User: This antibody Fv is designed against 3-dehydroquinate dehydratase from Enterobacterales. How does it sit?

Target: MRMPAGVKVIMSNHDFHKTPAQEDIIYRLRRMQDLGADLPKIAVMPQSPQDVLTLLAATLTMKEKYATRPLITMSMANPWR

Starting design: VH: QVQLVQSGAEVKKPGSSVKVSCKASGGTFRGSKFSWVRQAPGQGLEWMGWILPIKGKANYAQKFQGRVIITADESSNTAYMELNSLKSEDTAVYYCAKDNFDFDNSDSSDDSEYSYIWGQGTMVTVSS VL: DIVLTQTPLSLPVSLGDQASISCRSSQSLNFFENNSFLHWYLQKPGQSPKLLIYKASSRASGVPDRFSGSGSGTDFTLKISRVEAEDLGVYFCSQDVNLPTLTFGAGTKLELK

Backbone model:
């Protein structure tokens, strides 16, 4: 069903200020997937190195348990600065 | 900030159709899920279907499949619900509701994203 | 389709009473561990529904702390620790799970004795 004669849809969600909790990241990605995104994408702002780990943990959980399609997850900055 | 304004009340005869509009202002339209829910007098809420304008296809509750048409017009930021072959049991207040979560490149740093914003409702009365 | 069963359908109270409303789902509403796609709304006469609780237990902005939600999976509870006059109306649970179906409970009318 990759090319059903329609346009592929990327759905994007951002948090330009912080990294949400792991459960919220998973919620947003699952909603995009369930609403028909061909490529769910989330980008979030880390305030610490721990925030990058939170995003990676959410990404791993999505890929192992819930994802039925490719995802993009992005931490938008270098927290060491 | 986001507001949904619906068209005015209507009185219809059995067998006719009604088309209710829901104009959105504030926020984005294209990446927002718009749902239609009705409430008969003294009754609970009944989901009818939804549309996500970026996808263009509507999804319908099984009960309404074949009788309801849900559309969206990006040029006017307006969602529509048309219900055909009206019966007296279709007498209800019809609500549009917008998912606060936006799926088209929006900043979602607010917890309100887990709720819906509701229009004021449109009373549709079906009587002979 | 997911069915949400609310009990009681009518809940007569005196002001200051504690109130408790149950919502049971025909299927698990968990989306991650014990986090659930279950929300609570209050509808006052002539008004559209207003969100009280989202994700089973989180209070919406501006909702007083006398409202609390609990539960996960299939069994959920809304509690009001001390009922005030402004709390009267019809309470609905709702869900918006992975299958794109929005479902509501039948409602619980909170009314004065």
């Amino acid at each position: 069903m990759r090319m059903p004669a329609g346009v592929k849809v990327i759905m994007s969600n951002h948090d330009f200020h912080k990294t949400p909790a792991q459960e919220d990241i998973i919620y947003r990605l699952r909603r995009m997937q369930d609403l028909g995104a061909d490529l769910p994408k989330i980008a979030v702002m880390p305030q610490s190195p721990q925030d990058v780990l939170t995003l990676l943990a959410a990404t791993l959980t999505m890929k192992e348990k819930y994802a039925t399609r490719p995802l993009i997850t992005m931490s938008m900055a270098n927290p060491w600065r | 900030q986001v507001q949904l304004v619906q068209s005015g009340a209507e009185v219809k005869k059995p067998g006719s159709s009604v088309k209710v509009s829901c104009k959105a202002s504030g926020g984005t339209f294209r990446g927002s899920k718009f749902s239609w829910v009705r409430q008969a007098p003294g009754q609970g809420l009944e989901w009818m279907g939804w549309i996500l304008p970026i996808k263009g296809k509507a999804n319908y509750a099984q009960k309404f499949q074949g009788r309801v048409i849900i559309t969206a017009d990006e040029s006017s930021n307006t969602a529509y619900m048309e219900l055909n072959s009206l019966k007296s049991e279709d007498t209800a207040v019809y609500y549009c509701a917008k998912d606060n979560f936006d799926f088209d490149n929006s900043d979602s740093s607010d917890d309100s994203e887990y709720s819906y914003i509701w229009g004021q409702g449109t009373m549709v009365t079906v009587s002979s | 389709d997911i069915v949400l069963t609310q009990t009681p359908l009518s809940l007569p109270v005196s002001l200051g009473d504690q109130a408790s409303i149950s919502c049971r789902s025909s299927q698990s509403l968990n989306f991650f561990e014990n986090n659930s796609f279950l929300h609570w709304y209050l509808q006052k006469p002539g008004q559209s529904p207003k969100l009280l609780i989202y994700k089973a237990s989180s209070r919406a902005s501006g909702v007083p702390d006398r409202f609390s939600g609990s539960g996960s999976g299939t069994d959920f509870t809304l509690k009001i620790s001390r009922v005030e006059a402004e709390d009267l109306g019809v309470y609905f649970c709702s869900q918006d799970v992975n299958l794109p179906t929005l479902t509501f409970g039948a409602g619980t009318k909170l009314e004065l004795k």

Reply: The heavy chain's CDR-H3 runs along the target's Ser12–His14 strand, while the light chain's CDR-L1 lies against the helix bearing Tyr27 and Arg31. All structures and outcomes here come from models, untested by experiment. Residues marked HC or LC are the binder's, unmarked ones are the target's, and numbering is sequential along each chain.

User: Any binding penalty from LC F31K?

Reply: Yes, a large predicted penalty. LC Phe31 packs against Glu23 and Tyr27. Lysine trades that for a salt bridge to Asp34, the pose shifts, and HC Asp99 loses its bridge to Arg31. The new charge pair apparently cannot compensate.

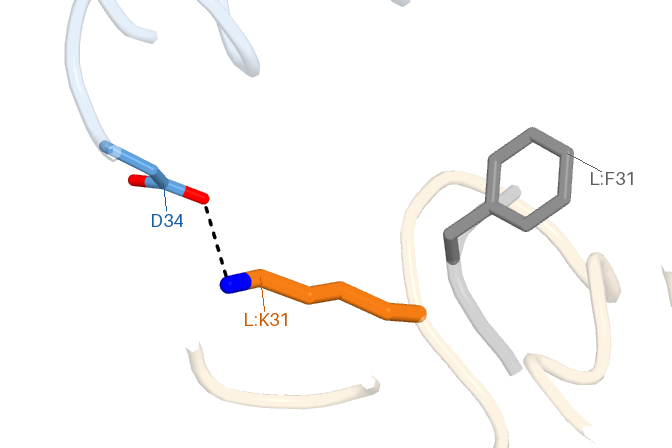
LC F31K near Asp34, with the old side chain gray, the new orange and the target blue. Dashes in these pictures mark polar contacts in a single prediction; the text follows the consensus of the predictions, so the two can differ.

User: Does HC F103I with LC E33M improve on the parent, the best design so far?

Reply: No, a predicted regression. HC Phe103 nestles among Met11, Arg31, Met32 and Leu35, its backbone bonded to Ser12. Isoleucine reaches only Met11. LC position 33 just grazes the target either way, so lost ring packing is the likelier cause.

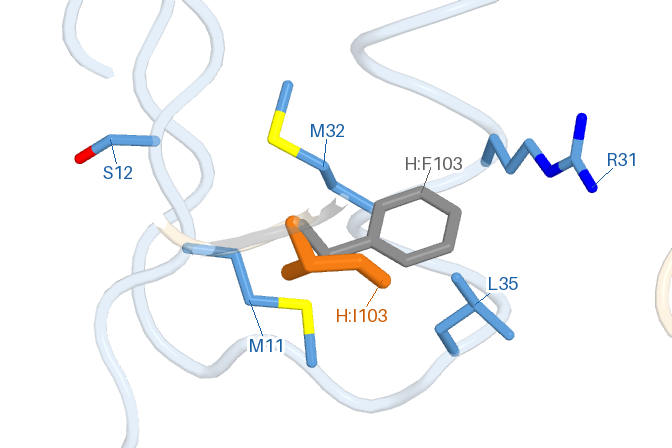
HC F103I with Met11, Ser12, Arg31, Met32 and Leu35.

User: Say we introduce HC D99N and HC F103S. Gain, loss or no real change?

Reply: A predicted loss. Neutral HC Asn99 gives up the Arg31 salt bridge. HC Ser103 hydrogen-bonds along Ser12–His14 but abandons the hydrophobic patch. Either could be responsible.

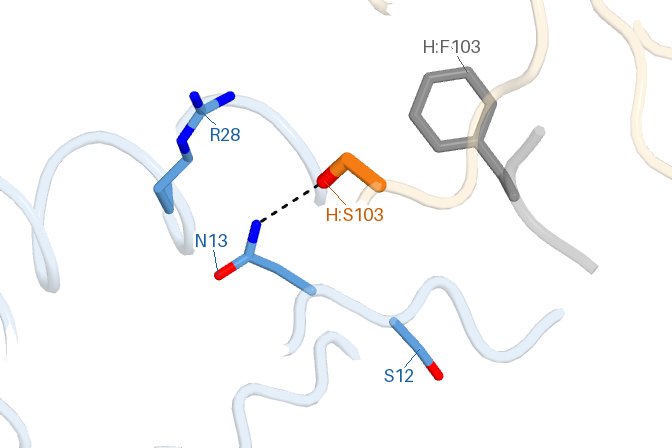
HC F103S with Ser12, Asn13 and Arg28.

User: True or false: HC N105L with LC F32L binds less tightly than the parent.

Reply: True, much less tightly in the model. HC Asn105 contacts Ser12 and His14, whereas leucine holds neither. LC Leu32 keeps Glu23 and Ile26 but loses the phenylalanine's reach to Gln22 and Thr61. Their shares are unresolved.

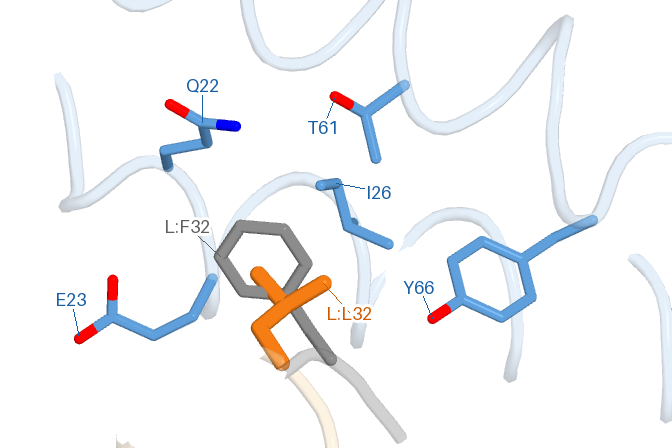
LC F32L with Gln22, Glu23, Ile26, Thr61 and Tyr66.

User: With LC N30F, is the complex more or less stable?

Reply: Less stable, as computed. LC Asn30 only brushes Arg30, and phenylalanine finds no lasting partner. The cost may be indirect, since LC Phe31 loses Glu23 and HC Ser108 loses its backbone bond to His14.

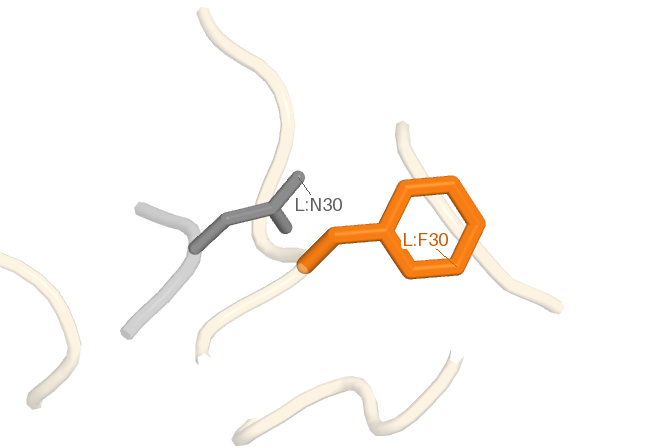
LC N30F, with no target residue close enough to draw.

User: Is there a binding cost to HC N105H with HC E113A?

Reply: Yes, a predicted cost. HC His105 bonds to the backbone of His14 instead of Ser12, and alanine cannot keep HC Glu113's salt bridge to Arg28. Both changes could contribute.

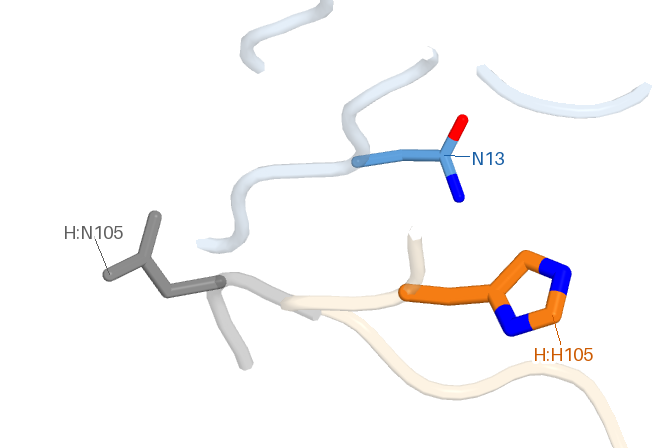
HC N105H near Asn13.

User: Is LC F32L with LC D96Y an improvement?

Reply: No, modelled binding declines. LC Leu32 retains most of the ring's contacts, but LC Tyr96 merely skims Tyr27 where aspartate paired with Arg31, and the pose moves. I suspect the missing charge, though it isn't isolated.

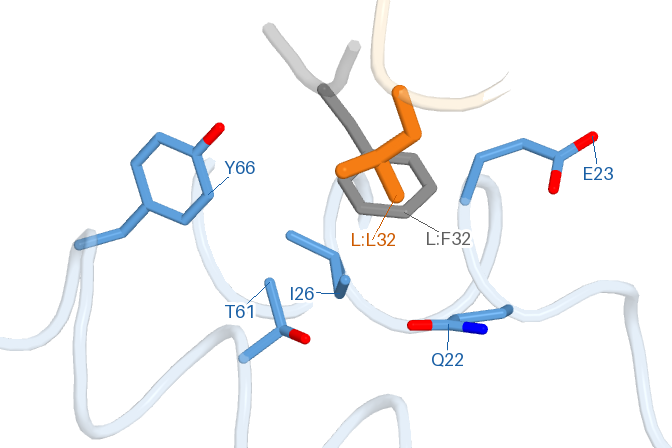
LC F32L with Gln22, Glu23, Ile26, Thr61 and Tyr66.

User: Suppose we make HC E113D and LC N35M. Gain or loss?

Reply: A computed loss. HC Asp113 keeps the charge but, one carbon shorter, no longer bridges to Arg28. LC Met35 rests on Glu23 as asparagine does. Neither replacement is singled out.

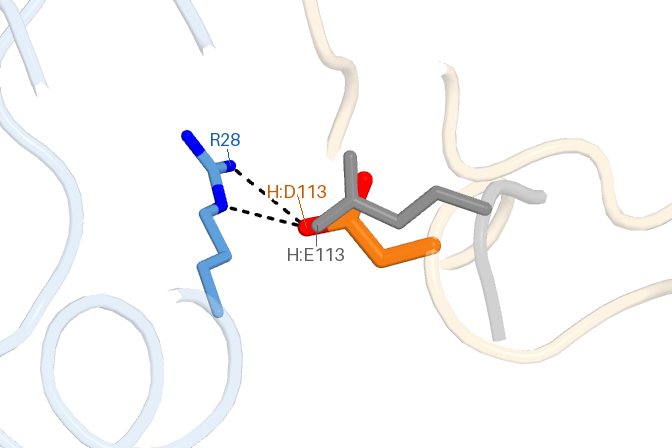
HC E113D near Arg28.

User: True or false: HC F103Y with LC L99V weakens binding.

Reply: False; predicted binding is tighter. HC Tyr103 preserves the ring's packing and adds a hydrogen bond to Arg31. LC Val99 settles against Asp34 and Leu35, where leucine had no stable contact. Either may help, and HC Glu113's bridge to Arg28 proves dispensable here. This variant becomes the parent.

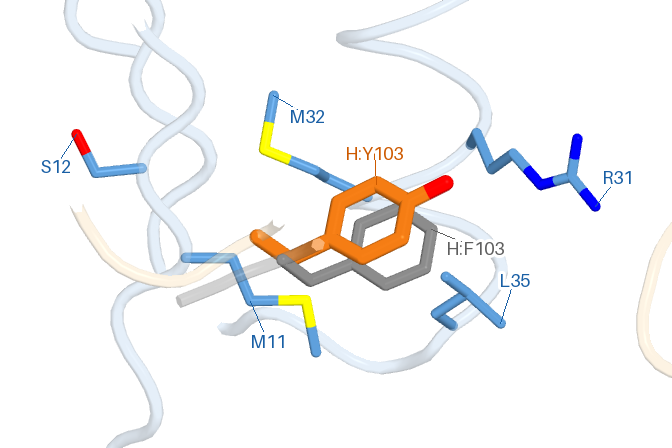
HC F103Y with Met11, Ser12, Arg31, Met32 and Leu35.

User: Would HC Y103N with LC V99W make the complex more or less stable?

Reply: Far less stable, the model predicts. HC Asn103 hardly reaches Met11 and Ser12, leaving the tyrosine's site largely empty. LC Trp99 adds Arg31 to valine's contacts, but that bulk apparently cannot substitute and might itself interfere.

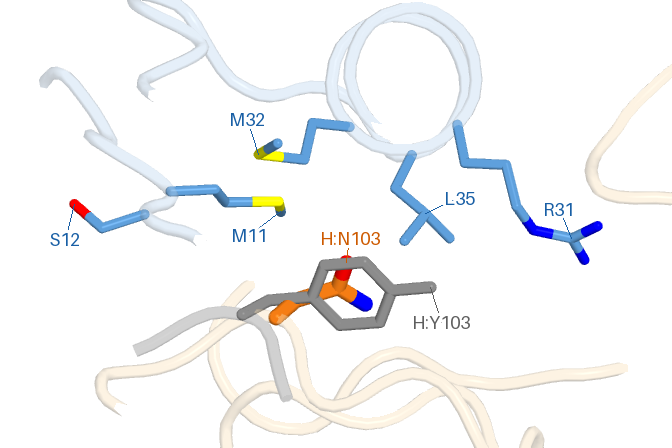
HC Y103N with Met11, Ser12, Arg31, Met32 and Leu35.

User: Any penalty from HC Y103H with LC D96N?

Reply: Yes, a heavy predicted one. The smaller, more polar HC His103 keeps only Met11 and Met32. LC Asn96 swaps the Arg31 salt bridge for a hydrogen bond to Tyr27. Releasing Arg31 from both chains probably matters.

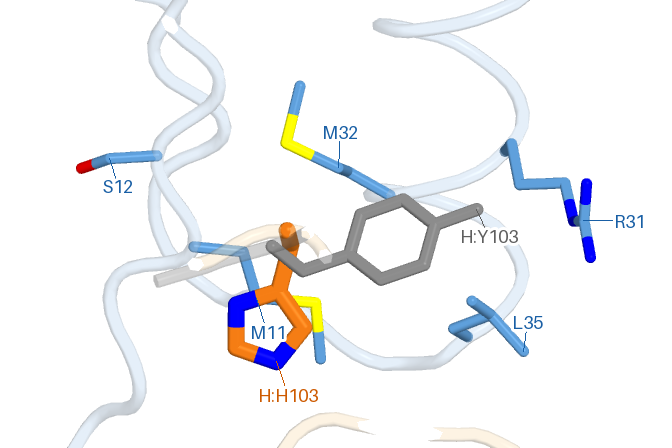
HC Y103H with Met11, Ser12, Arg31, Met32 and Leu35.

User: Does HC S108E with LC F31Q improve binding?

Reply: No; predicted binding is neither better nor worse, so the parent stays. HC Glu108 loses serine's hydrogen bonds to Asn13 and His14, while LC Gln31 preserves phenylalanine's contacts with Tyr27 and Arg30. Both may be tolerated, or their effects may cancel.

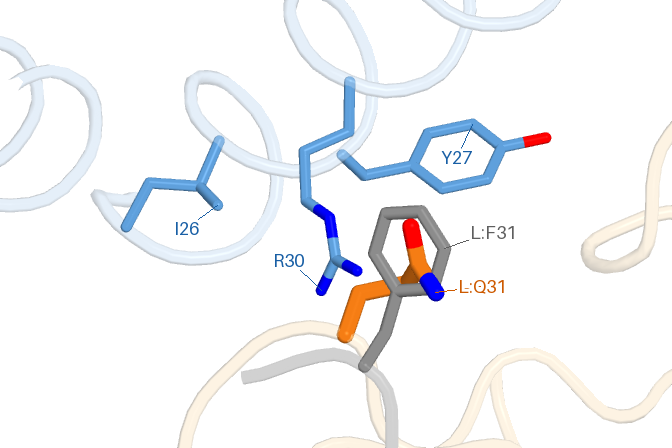
LC F31Q with Ile26, Tyr27 and Arg30.

User: Say we engineer in LC F32V alone. Gain, loss or no real change?

Reply: A predicted gain, and it is carried forward. Valine gives up Gln22 and Thr61, keeps Glu23 and Ile26, and picks up Tyr27. Neighbouring LC Glu33 now forms a salt bridge with Lys65 and a backbone hydrogen bond to Tyr66. The compact side chain may let the loop settle, a benefit not seen with leucine in its paired variants.

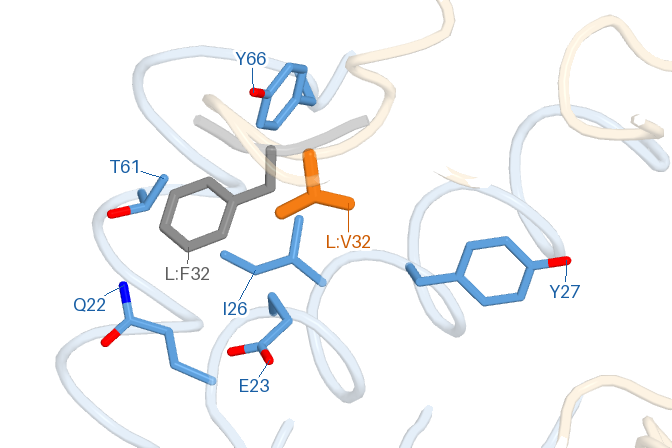
LC F32V with Gln22, Glu23, Ile26, Tyr27, Thr61 and Tyr66.

User: True or false: HC D99V binds less tightly than the parent.

Reply: True, and by a wide predicted margin. Valine loses the Arg31 salt bridge and contacts nothing steadily, while nearby HC Phe101 slips off Tyr27. As a lone replacement, it argues that this aspartate is an anchor.

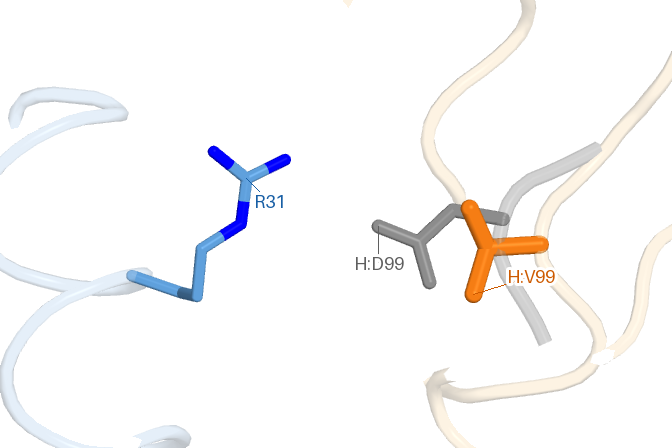
HC D99V near Arg31.

User: If HC N105R and LC F31Y go in, is the complex more or less stable?

Reply: More stable, as modelled, making this the new parent. HC Arg105 holds Ser12 and His14 much as asparagine does. LC Tyr31 keeps its packing on Tyr27 and Arg30 and adds hydrogen bonds to Asp34 and the backbone of Arg30 and Arg31. That points toward the hydroxyl, though arginine may share the credit.

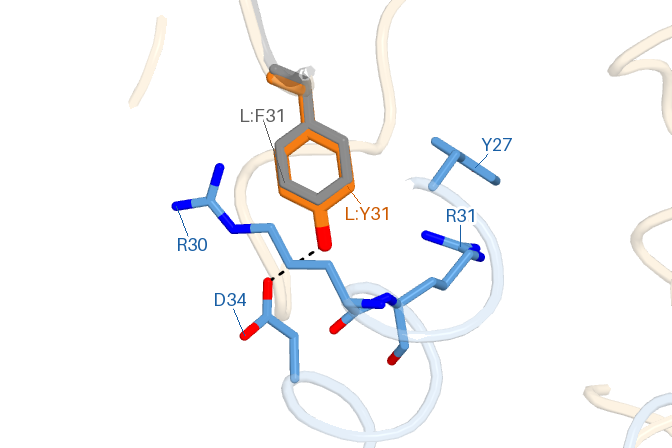
LC F31Y with Tyr27, Arg30, Arg31 and Asp34.

User: Any binding penalty from HC K57R with LC F37L?

Reply: Yes, a penalty is expected. HC Arg57 approaches the like-charged Arg2, where lysine made no lasting contact. LC Leu37 still touches Tyr27, without an aromatic face, and HC Asp99's bridge to Arg31 disappears. Either replacement could be the trigger.

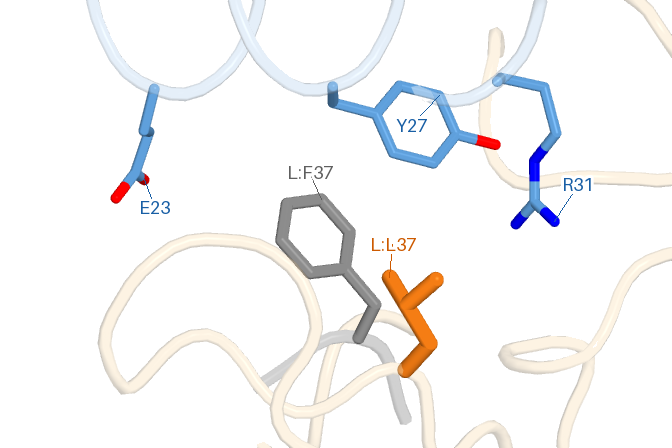
LC F37L with Glu23, Tyr27 and Arg31.

User: Is HC K57R by itself an improvement?

Reply: No, computed binding is about equal, and the parent stays. Neither lysine nor arginine steadily engages the target here. That implicates LC F37L, or the combination, in the previous loss.

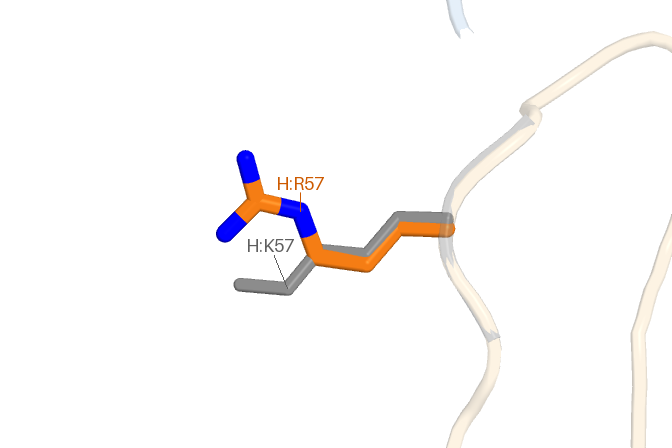
HC K57R, with no target residue close enough to draw.

User: Say we make LC Y31A. Gain, loss or no real change?

Reply: A predicted loss. Alanine keeps the Tyr27 contact and the backbone bond to Arg30, but loses the packing on Arg30 and the hydroxyl's hydrogen bonds. The tyrosine side chain therefore appears to contribute.

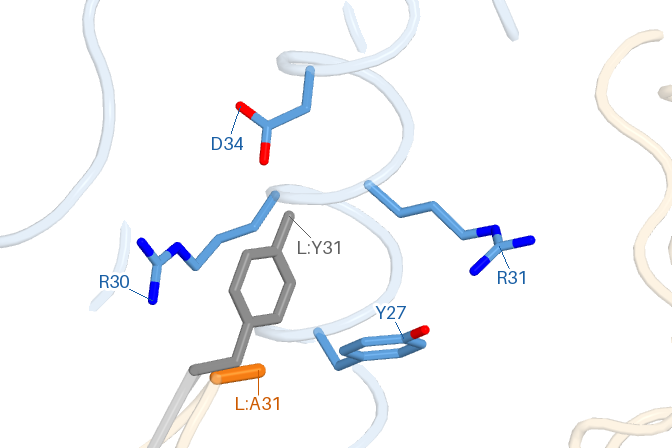
LC Y31A with Tyr27, Arg30, Arg31 and Asp34.

User: Which design is best overall, and what does this target want?

Reply: The best carries HC F103Y, HC N105R, LC F31Y, LC F32V and LC L99V. It is predicted to bind far better than the start, with a confidently modelled interface.

Final design: VH: QVQLVQSGAEVKKPGSSVKVSCKASGGTFRGSKFSWVRQAPGQGLEWMGWILPIKGKANYAQKFQGRVIITADESSNTAYMELNSLKSEDTAVYYCAKDNFDYDRSDSSDDSEYSYIWGQGTMVTVSS VL: DIVLTQTPLSLPVSLGDQASISCRSSQSLNYVENNSFLHWYLQKPGQSPKLLIYKASSRASGVPDRFSGSGSGTDFTLKISRVEAEDLGVYFCSQDVNVPTLTFGAGTKLELK

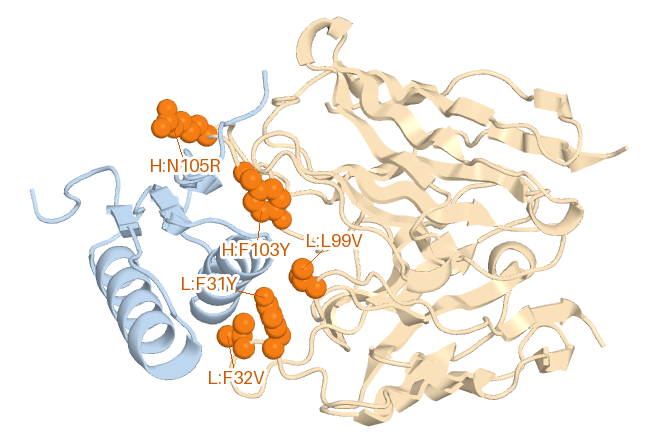
The whole final complex, target pale blue and binder pale orange, with changed side chains as orange spheres.

The predictions favor surrounding Arg31 with acidic HC Asp99 and LC Asp96, plus HC Tyr103, whose ring also covers Met11, Met32 and Leu35. They favor CDR-H3 backbone bonds along Ser12–His14, with arginine or asparagine at HC 105. On the helix, they favor LC Tyr31 for packing and hydrogen bonding, compact valines at LC 32 and LC 99, and probably an aromatic LC Phe37 against Tyr27.

They disfavor removing the acids beside Arg31, shrinking HC 103, putting lysine or alanine at LC 31, and placing phenylalanine at LC 30. The evidence is clearest at HC 99 and LC 30, 31 and 32, where single replacements isolate an effect.